How does an antibody grip a surface that is both greasy and strongly charged? The site here, on the carboxypeptidase regulatory-like domain-containing protein from Amycolatopsis, poses that problem. Its strands carry valine and tryptophan among many arginines, with a few acidic residues at the edge. A binder must cover the nonpolar patch, answer the positive charges, and avoid burying a charge without a partner. Every structure and every ranking below is computed, not measured, so whether any of these antibodies really binds is unknown.

Target sequence: MLFALEPADPDIEVLKACGYREPAVARGDERTRSITFEGASRTVVLTVTPTSGGLVRVDGWLTPPAALPVELRTPDGPVATSSDERGRFAFDQVGRGTVQLVVRDNGTTLTPSIVV

Starting antibody, heavy chain (HC) and light chain (LC): VH: EVQLQQSGPELVKPGASVKISCKASGYDFNEYTMNWVKQSPEKSLEWIGEMLTIAGLVTYNQNFKAKATLTVDQSSSTAYMQLKSLTSEDSAVYYCARSAPHGRDDHYDAMDVWGTGTTVTVSS VL: DIQMTQSPASLSASVGATVTITCRTSENIKNKLAWYQQRQGKSPQLLVYAASNLADGVPSRFSGSGSGTQYSLKINSLQSEDVARYYCQHVYSIPVTFGGGTQLEIK

Backbone model:
């Protein structure tokens, strides 16, 4: 089986993770981390911030900025919102586990799955 | 106790460059964006750009993209702005100012803490 | 770019008066508007965010209102320490832009 190639559907762009920051955690006090995803037309930065109750908040930035529908696929099902005119969006109260961001703009932009 | 301490005043000749610093203290530098703002008598306040400090991602006002370069040193919690090819039009007070990235609290996107200001004077 | 038109450019009022500063925008900014106070020789300070929310520590005699393309900052019971220049700002889109400012004087 070949490694991942460009999407077969020309309306789908799959971004590649190209940077992240995760501060060291000396005890159970988890800090905010970030993941940067890049593609031909778009860059996305997600940050993951621990919140109470063992949940996280996921904040995102789209560049170029655009107000677009965004969806976070989570183990508990998809959650939808929209980015604002500055390309910013947020998902509150996200359960831990594997997530994937979907950005819809005439076509579809996907991130790889990440663990939050 | 949140503070943004900027470097001191600059008196420079036309054509030179300057690099202004903005040292943050009293908060987690990587949880906020850092803005830069120019204040001049002619144009009042102008937004130069913003830095998403955790990722080093910069968004510029198009009018300043050829003039300003925004950088950050996360280990020292310090933001920098370099201005190049200075002219008399660049004489101004420059501020750094933080804002929350998105919906984090009631102050989101607004510039809730401003730096001390750095006066740049370009002599003729 | 979104144009931000502040009025008046300057005003003078007695201690105890009520004053209103307005900010008109060239397009709907959906309440993503902030107000700042800048005293002479000082850095700006946030007064109001999201059109109507007071920042922490701001006296309740300040209030913001408006929607769409028209917004106002109101100062009740004007005090001498309110002498400053006031700016509106949108944070709706890139670039963020400021109003031209309003100079408030006592007398």
């Amino acid at each position: 089986m070949l490694f991942a190639l460009e999407p077969a559907d020309p309306d789908i762009e799959v971004l590649k993770a190209c940077g992240y920051r995760e501060p060291a955690v000396a005890r159970g006090d988890e800090r905010t981390r970030s993941i940067t995803f890049e593609g031909a037309s778009r860059t996305v930065v997600l940050t993951v911030t621990p919140t109470s109750g063992g949940l996280v908040r996921v904040d995102g930035w789209l560049t170029p900025p655009a107000a677009l529908p965004v969806e976070l696929r989570t183990p508990d099902g998809p959650v939808a919102t929209s980015s604002d005119e500055r390309g910013r969006f947020a998902f509150d109260q996200v359960g831990r586990g594997t997530v994937q961001l979907v950005v819809r703009d005439n076509g579809t932009t996907l991130t790889p799955s990440i663990v939050v | 106790e949140v503070q943004l301490q900027q470097s001191g005043p600059e008196l420079v000749k036309p054509g030179a460059s300057v690099k202004i610093s903005c040292k943050a203290s009293g908060y987690d530098f990587n949880e906020y964006t850092m803005n830069w703002v120019k204040q001049s008598p002619e144009k009042s306040l102008e937004w130069i750009g913003e830095m998403l400090t955790i990722a080093g991602l910069v968004t510029y006002n198009q009018n300043f993209k050829a003039k300003a370069t925004l950088t950050v040193d996360q280990s020292s919690s310090t933001a920098y702005m370099q201005l190049k090819s200075l002219t008399s039009e660049d004489s101004a007070v420059y501020y750094c100012a933080r804002s929350a990235p998105h919906g984090r609290d009631d102050h989101y996107d607004a510039m809730d803490v401003w730096g001390t200001g750095t006066t740049v004077t370009v002599s003729s | 770019d979104i144009q931000m038109t502040q009025s008046p450019a300057s005003l003078s009022a007695s201690v105890g008066a009520t004053v209103t500063i307005t900010c008109r925008t060239s397009e709907n900014i959906k309440n993503k508007l902030a107000w700042y106070q800048q005293r002479q020789g000082k850095s700006p300070q946030l007064l109001v965010y999201a059109a109507s929310n007071l920042a922490d520590g701001v006296p309740s005699r300040f209030s913001g209102s408006g929607s769409g393309t028209q917004y106002s900052l109101k100062i009740n019971s004007l005090q001498s320490e309110d002498v400053a220049r006031y700016y509106c700002q949108h944070v709706y889109s890139i670039p963020v832009t400021f109003g031209g400012g309003t100079q408030l004087e006592i007398k």

Residues are numbered sequentially along each chain. In the starting model, HC Leu52 and Ala55 lie against target Val45, and Leu52 also covers target Trp61. HC Ile54 sits among target Thr32, Arg33, Ser34 and Thr47. HC Asp28 and Glu50 form salt bridges with target arginines, HC His102 rests on target Arg88, Phe89 and Ala90, and LC Tyr92 meets target Glu85. This is the first parent sequence; a variant that ranks higher replaces it.

What happens when HC p.Leu57Gly, in CDR-H2, is combined with LC p.Tyr92Gln, in CDR-L3?

Result: The variant ranks far lower, and the parent sequence stays. Leu57 covers target Thr63, and glycine has no side chain to do so. Tyr92 both hydrogen-bonds to and stacks against target Glu85, while Gln92 makes only slight contact. The whole pose also shifts, and HC Leu52 loses target Val45. Lost side-chain bulk probably contributes, but the two edits cannot be separated.

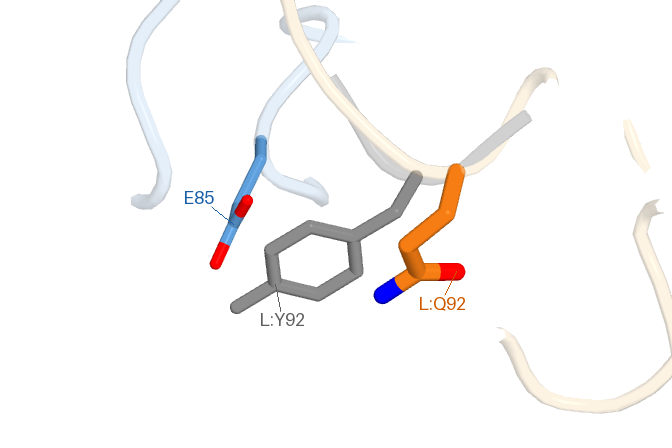
LC p.Tyr92Gln beside target Glu85, with the old side chain gray, the new one orange and the target residue blue. In every panel, a dashed line is a polar contact in that particular model; only those that persist from model to model count as bonds in the text.

What do HC p.Thr33Ser, in CDR-H1, and HC p.Ile54Lys, in CDR-H2, do together?

Result: They are predicted to weaken binding by a large margin, so the parent sequence is kept. Ile54 nestles among target Thr32, Arg33, Ser34 and Thr47, and its backbone hydrogen-bonds to target Arg21. Thr33 has little contact to lose. The variant's pose is too uncertain to read new contacts from, but a likely problem is a positive lysine placed near Arg21 and Arg33.

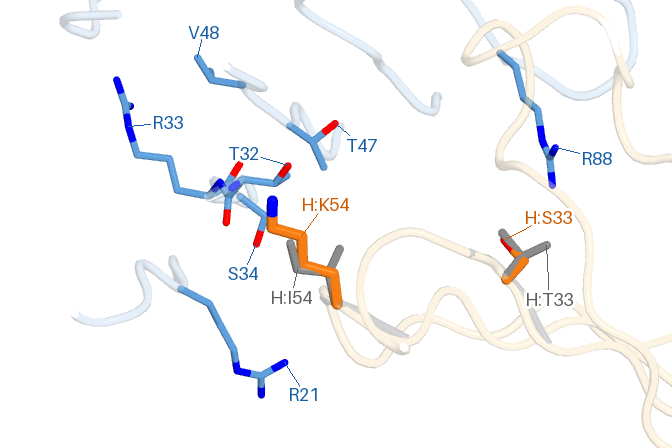
HC p.Ile54Lys and p.Thr33Ser, laid onto the parent's pose, near target Arg21, Arg33 and Thr47.

In CDR-L3, how do the neighboring edits LC p.Tyr92Val and LC p.Ser93Asp fare?

Result: This variant is predicted to bind worse, and the parent sequence is unchanged. Val92 gives up the hydrogen bond and most of the contact with target Glu85, while Asp93 now presses against that same glutamate. Two negative charges side by side plausibly hurt. LC Lys30 gains a salt bridge with Glu85, which evidently does not make up the difference.

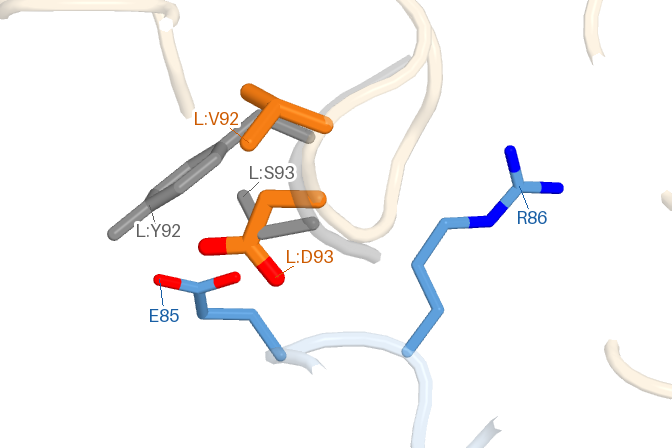
LC p.Tyr92Val and p.Ser93Asp near target Glu85 and Arg86.

What follows from LC p.Val91Gly and LC p.Val96Glu, also in CDR-L3?

Result: The ranking is about level, so the parent sequence is retained. Position 91 hydrogen-bonds to target Arg86 through its backbone, and Gly91 keeps that bond. Val96 hardly meets the target, whereas Glu96 forms a salt bridge with Arg86. The contacts do not show why this apparent gain brings no advantage.

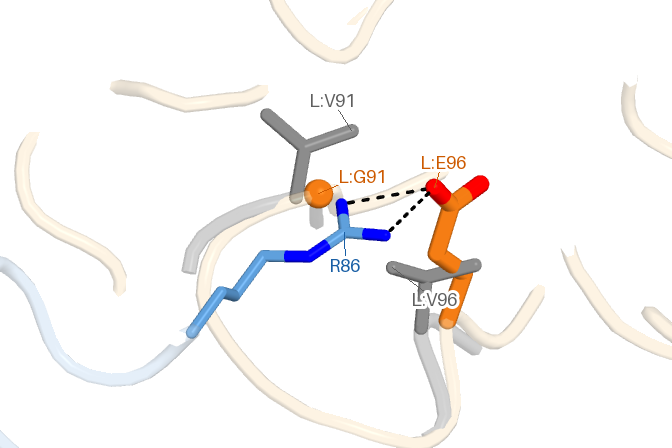
LC p.Val91Gly and p.Val96Glu near target Arg86.

Can HC p.Leu52Phe, in CDR-H2, be paired with LC p.Tyr92Met?

Result: The pair is expected to hurt badly, and the parent sequence stands. Phe52 still covers target Trp61 but loses Val45. Met92 stays against target Glu85 without the hydrogen bond. The salt bridge from HC Asp28 to target Arg31 also disappears. One possible reason is that the larger ring fits poorly where leucine sat, though either edit could be responsible.

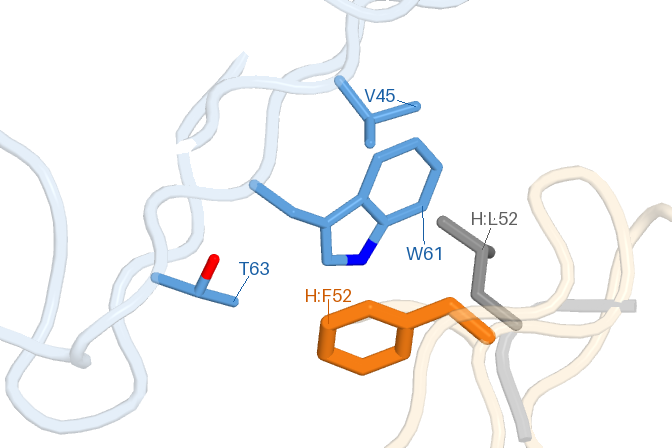
HC p.Leu52Phe near target Val45, Trp61 and Thr63.

What if the same heavy-chain position becomes acidic, with HC p.Leu52Asp, alongside LC p.Ile94Leu in CDR-L3?

Result: The variant falls far below the parent sequence, which is not replaced. Leu52 lies on target Val45 and Trp61, and LC Ile94 on target Arg86. The new pose is not reliable enough to assign contacts. Aspartate is charged and a poor match for a nonpolar patch, which probably matters more than the mild isoleucine-to-leucine change, but the pair leaves this untested.

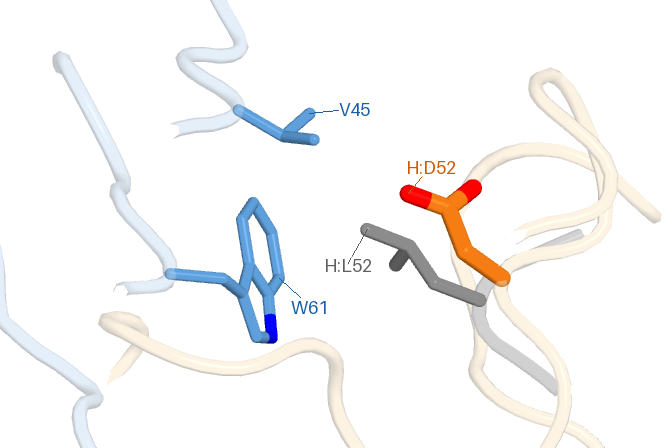
HC p.Leu52Asp, laid onto the parent's pose, near target Val45 and Trp61.

How does CDR-H1 respond to HC p.Asp28Thr with HC p.Glu31Arg?

Result: There is no clear change in rank, and the parent sequence carries on. Asp28 loses its salt bridge with target Arg31, and Glu31 its hydrogen bond to target Thr32. In exchange, the binder's new Arg31 pairs with target Asp29. One salt bridge seems to replace another, which would fit the level result.

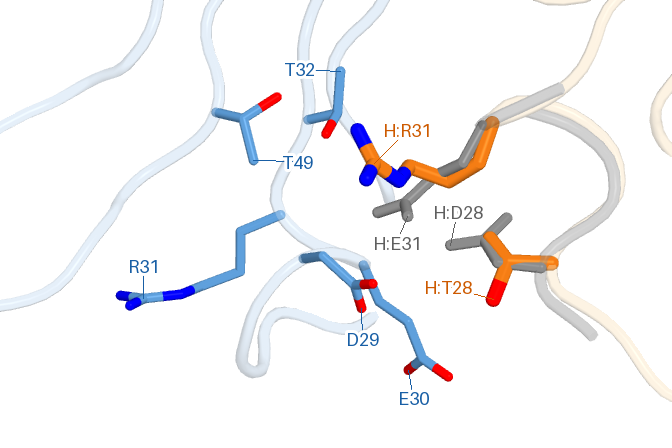
HC p.Glu31Arg and p.Asp28Thr near target Asp29, Arg31 and Thr32.

In CDR-H3, what do HC p.His102Arg and HC p.Gly103Val achieve?

Result: They are predicted to strengthen binding, and this variant becomes the parent sequence. His102 rested on target Arg88, Phe89 and Ala90. Arg102 turns instead to target Asp59 and forms a salt bridge, while Val103 covers Arg88 and Phe89 and keeps the backbone hydrogen bond to target Arg57. HC Asp109 also gains a salt bridge with target Arg86, though LC Lys32 loses its own with target Asp84. Opposite charges meeting at Asp59 may help, but the edits came together.

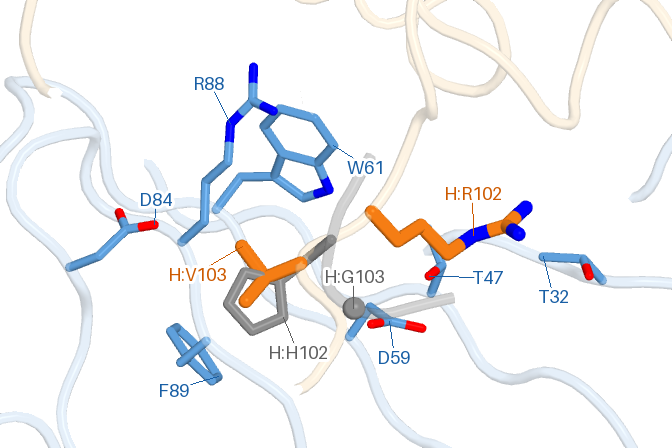
HC p.His102Arg and p.Gly103Val near target Asp59, Arg88 and Phe89.

Now consider HC p.Val103Asp together with LC p.Val91Tyr. Does the new parent sequence accept them?

Result: The variant ranks far lower and is set aside. Val103 loses its cover over target Arg88 and Phe89, and its backbone bond to target Arg57. Asp103 makes little contact with Arg57 despite the opposite charge. Tyr91 also loses the backbone bond to target Arg86. Replacing a nonpolar side chain with a charged one is a plausible cause, but not an isolated one.

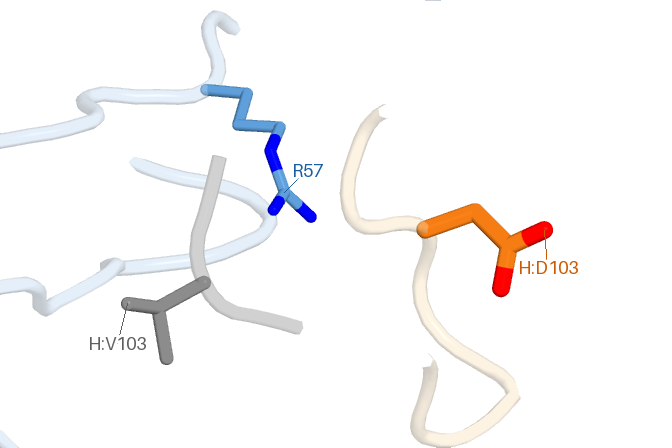
HC p.Val103Asp near target Arg57, with the old binder laid onto the new pose.

What is the effect of HC p.Asn30Asp, in CDR-H1, with HC p.Pro101Tyr, in CDR-H3?

Result: The variant ranks higher and becomes the parent sequence. Asn30 touched only target Pro23; Asp30 keeps that contact and adds a salt bridge with target Arg21. Pro101 made little contact, whereas Tyr101 lies on target Trp61. HC Arg102 also gains hydrogen bonds to target Thr32 and Thr49. A new charge pair and an aromatic contact both look favorable, with credit shared.

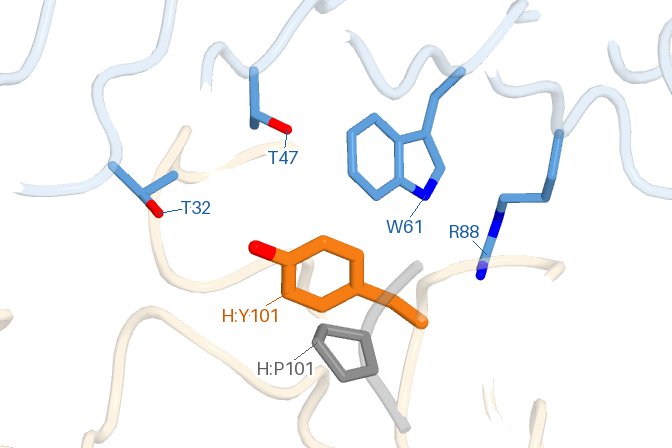
HC p.Pro101Tyr near target Thr47, Trp61 and Arg88.

Does a larger ring do more? Try HC p.Tyr101Trp with HC p.Val103His.

Result: The two sequences rank about equally, so the parent sequence remains. Trp101 spreads over target Thr47, Asp59 and Trp61. His103 gives up the cover over target Arg88 and Phe89 but regains a backbone hydrogen bond to target Arg57. Gains at one position may offset losses at the other.

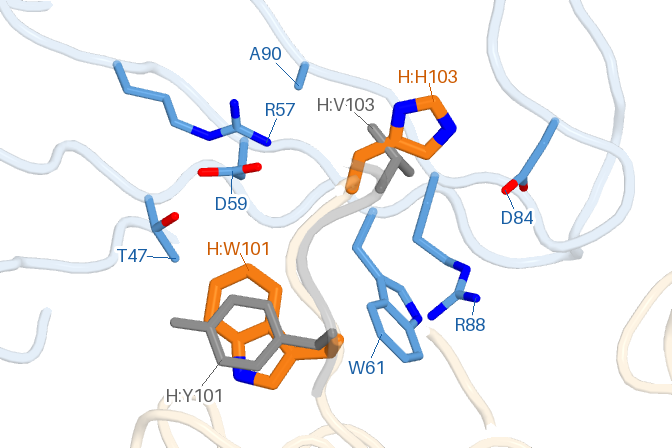
HC p.Val103His and p.Tyr101Trp near target Thr47, Arg57, Trp61 and Arg88.

What happens when CDR-H2 is trimmed by HC p.Leu52Gly and HC p.Ile54Val?

Result: Predicted binding is much weaker, and the parent sequence holds. Gly52 no longer covers target Val45 and only grazes Trp61. Val54 keeps target Ser34 but loses Arg21, Thr32 and Arg33. The salt bridge from HC Asp30 to target Arg21 goes too. Lost nonpolar bulk is the likely reason, shared between two positions.

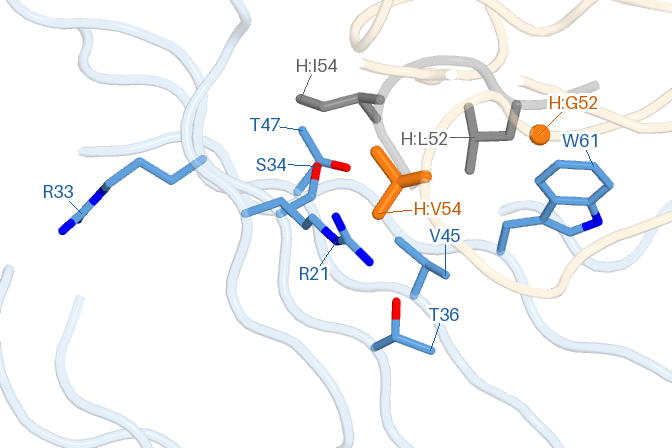
HC p.Ile54Val and p.Leu52Gly near target Arg21, Arg33, Val45 and Trp61.

How does HC p.Leu52Phe perform in this parent sequence, now with LC p.Ser93Gly?

Result: It is expected to hurt, and the parent sequence is kept. Here Phe52 holds both target Val45 and Trp61, and position 93 changes little, so local contacts do not explain the drop. Losses lie nearby: HC Ile54 leaves target Arg21, HC Arg102 loses its bond to target Thr32, and HC Tyr108 leaves target Arg88. The larger ring may disturb its neighbors.

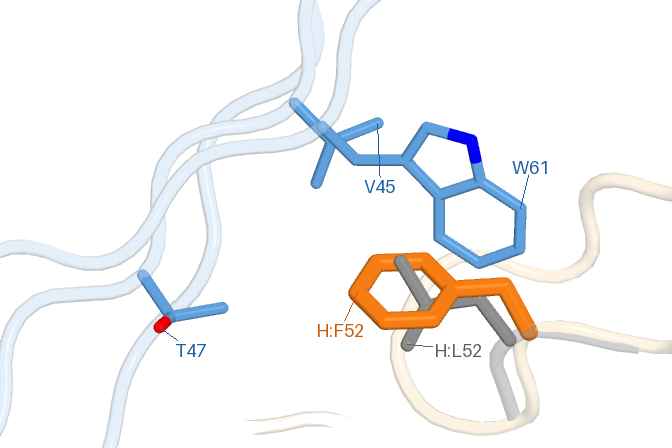
HC p.Leu52Phe near target Val45, Thr47 and Trp61.

What do HC p.Leu57Val and LC p.Tyr92Asp do?

Result: Little separates this variant from the parent sequence, which stays in place. Val57 remains on target Val45. Asp92 loses the hydrogen bond and the close contact with target Glu85, as might be expected between like charges. Elsewhere, HC Tyr101 gains a hydrogen bond to target Thr47, which may compensate.

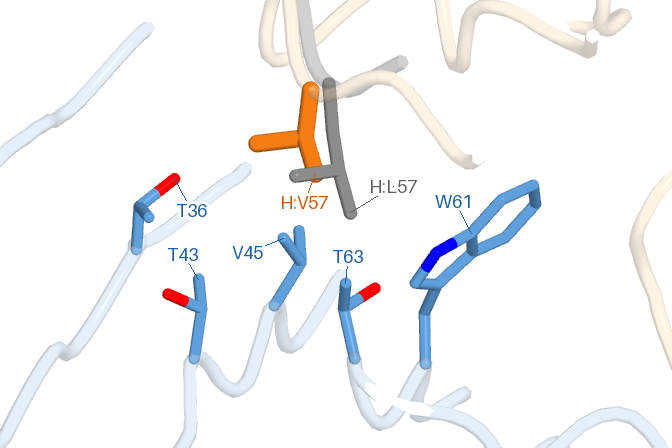
HC p.Leu57Val near target Val45, Trp61 and Thr63.

What if position 57 becomes polar and aromatic, with HC p.Leu57His, while HC p.Asp109Asn removes a charge in CDR-H3?

Result: The variant is predicted to bind better and becomes the parent sequence. Leu57 touched target Val45 alone; His57 reaches Val45, Trp61 and Thr63 and hydrogen-bonds to Thr63. Asn109 exchanges salt bridges with target Arg86 and Arg88 for hydrogen bonds to both. A ring that also offers polar contact suits this mixed spot, though the share due to each edit is unknown.

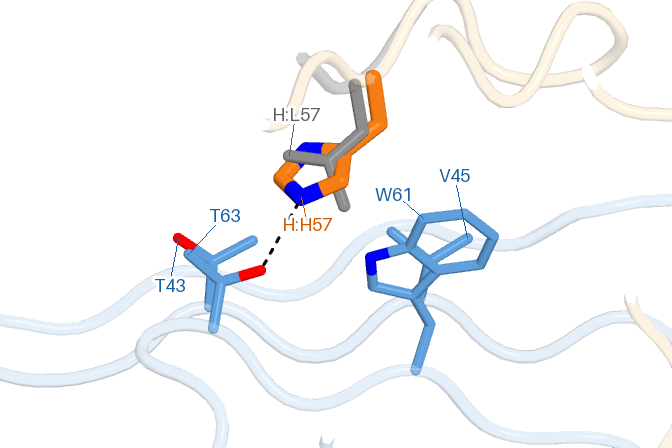
HC p.Leu57His near target Thr43, Val45, Trp61 and Thr63.

Are those side chains needed? Test HC p.His57Leu with HC p.Asn109Gly.

Result: The rank hardly moves, and the parent sequence is retained. Leu57 loses the bond to target Thr63 but covers Thr43, Val45 and Trp61. Gly109 loses its hydrogen bonds to target Arg86 and Arg88. Nonpolar cover at 57 may make up for part of the loss.

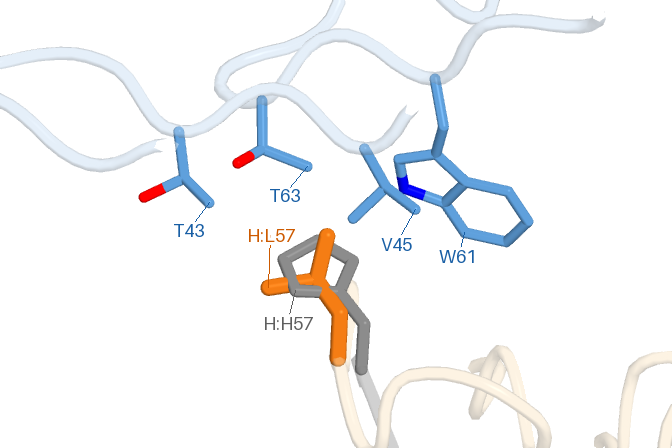
HC p.His57Leu near target Thr43, Val45, Trp61 and Thr63.

Finally, what do HC p.Tyr101Glu and LC p.Tyr92Trp bring?

Result: The variant ranks far lower, leaving the parent sequence in place. Glu101 keeps target Trp61 and reaches Arg88 but loses Thr47, including its hydrogen bond. Trp92 stays against target Glu85 without the hydrogen bond. HC Asn109 also loses target Arg86. A charged chain is probably a poor substitute for an aromatic one beside Trp61, but the light-chain edit may contribute.

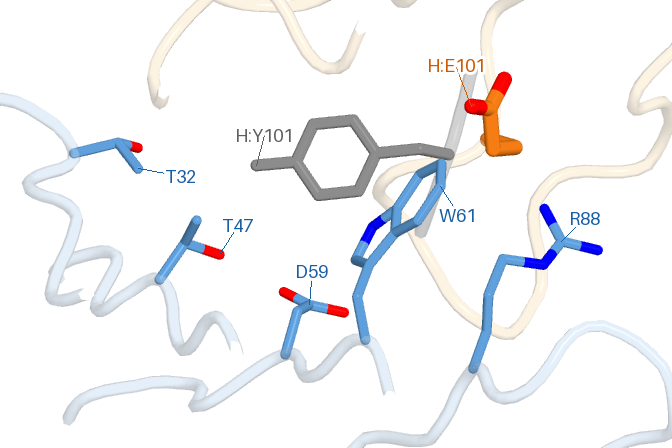
HC p.Tyr101Glu near target Thr47, Trp61 and Arg88.

The overall best is therefore the variant with HC p.Leu57His and p.Asp109Asn, which also carries HC p.Asn30Asp, p.Pro101Tyr, p.His102Arg and p.Gly103Val. It ranks far higher than the starting antibody, and its interface is modelled with confidence.

Final sequence: VH: EVQLQQSGPELVKPGASVKISCKASGYDFDEYTMNWVKQSPEKSLEWIGEMLTIAGHVTYNQNFKAKATLTVDQSSSTAYMQLKSLTSEDSAVYYCARSAYRVRDDHYNAMDVWGTGTTVTVSS VL: DIQMTQSPASLSASVGATVTITCRTSENIKNKLAWYQQRQGKSPQLLVYAASNLADGVPSRFSGSGSGTQYSLKINSLQSEDVARYYCQHVYSIPVTFGGGTQLEIK

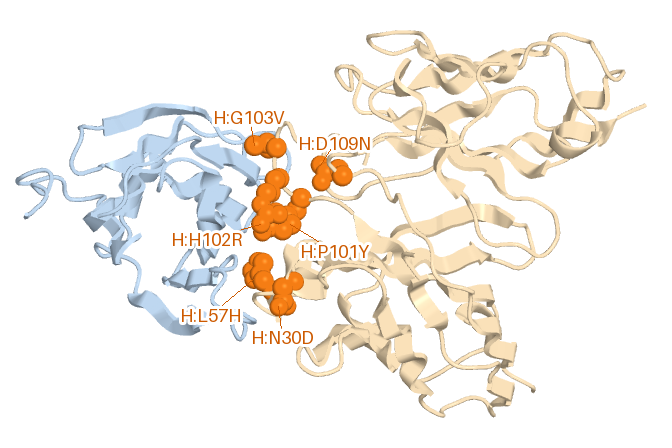
The whole final complex, with the target pale blue, the binder pale orange and the side chains that differ from the start as orange spheres.

What does this target want from a binder? The predictions favor a nonpolar center ringed by matched charges. At the center, HC Leu52 covers target Val45 and Trp61; phenylalanine, aspartate and glycine there all rank lower, though always alongside another edit. HC Ile54 likewise seems to need its full nonpolar bulk, and lysine or valine there accompanies a large drop. HC 57 is more forgiving: leucine, valine and histidine all serve, while glycine appears only in a much weaker pair. HC 101 favors an aromatic ring, tyrosine or tryptophan, over glutamate.

Around that center, charge should meet its opposite: HC Asp30 with target Arg21, HC Glu50 with Arg86 and Arg88, and HC Arg102 with Asp59. HC 103 accepts valine or histidine, but aspartate coincides with a large loss. On the light chain, Tyr92 is a sensible default beside target Glu85, yet aspartate there ranks level in one pair, so its hydrogen bond is not proven essential. Nor are particular side chains at HC 28, 31 and 109, where replacements also rank level.

The predictions advise against acidic side chains over Val45 and Trp61, a positive charge at HC 54 among the arginines, and glycine where a side chain covers the nonpolar patch. They also warn that a new salt bridge does not guarantee a higher rank.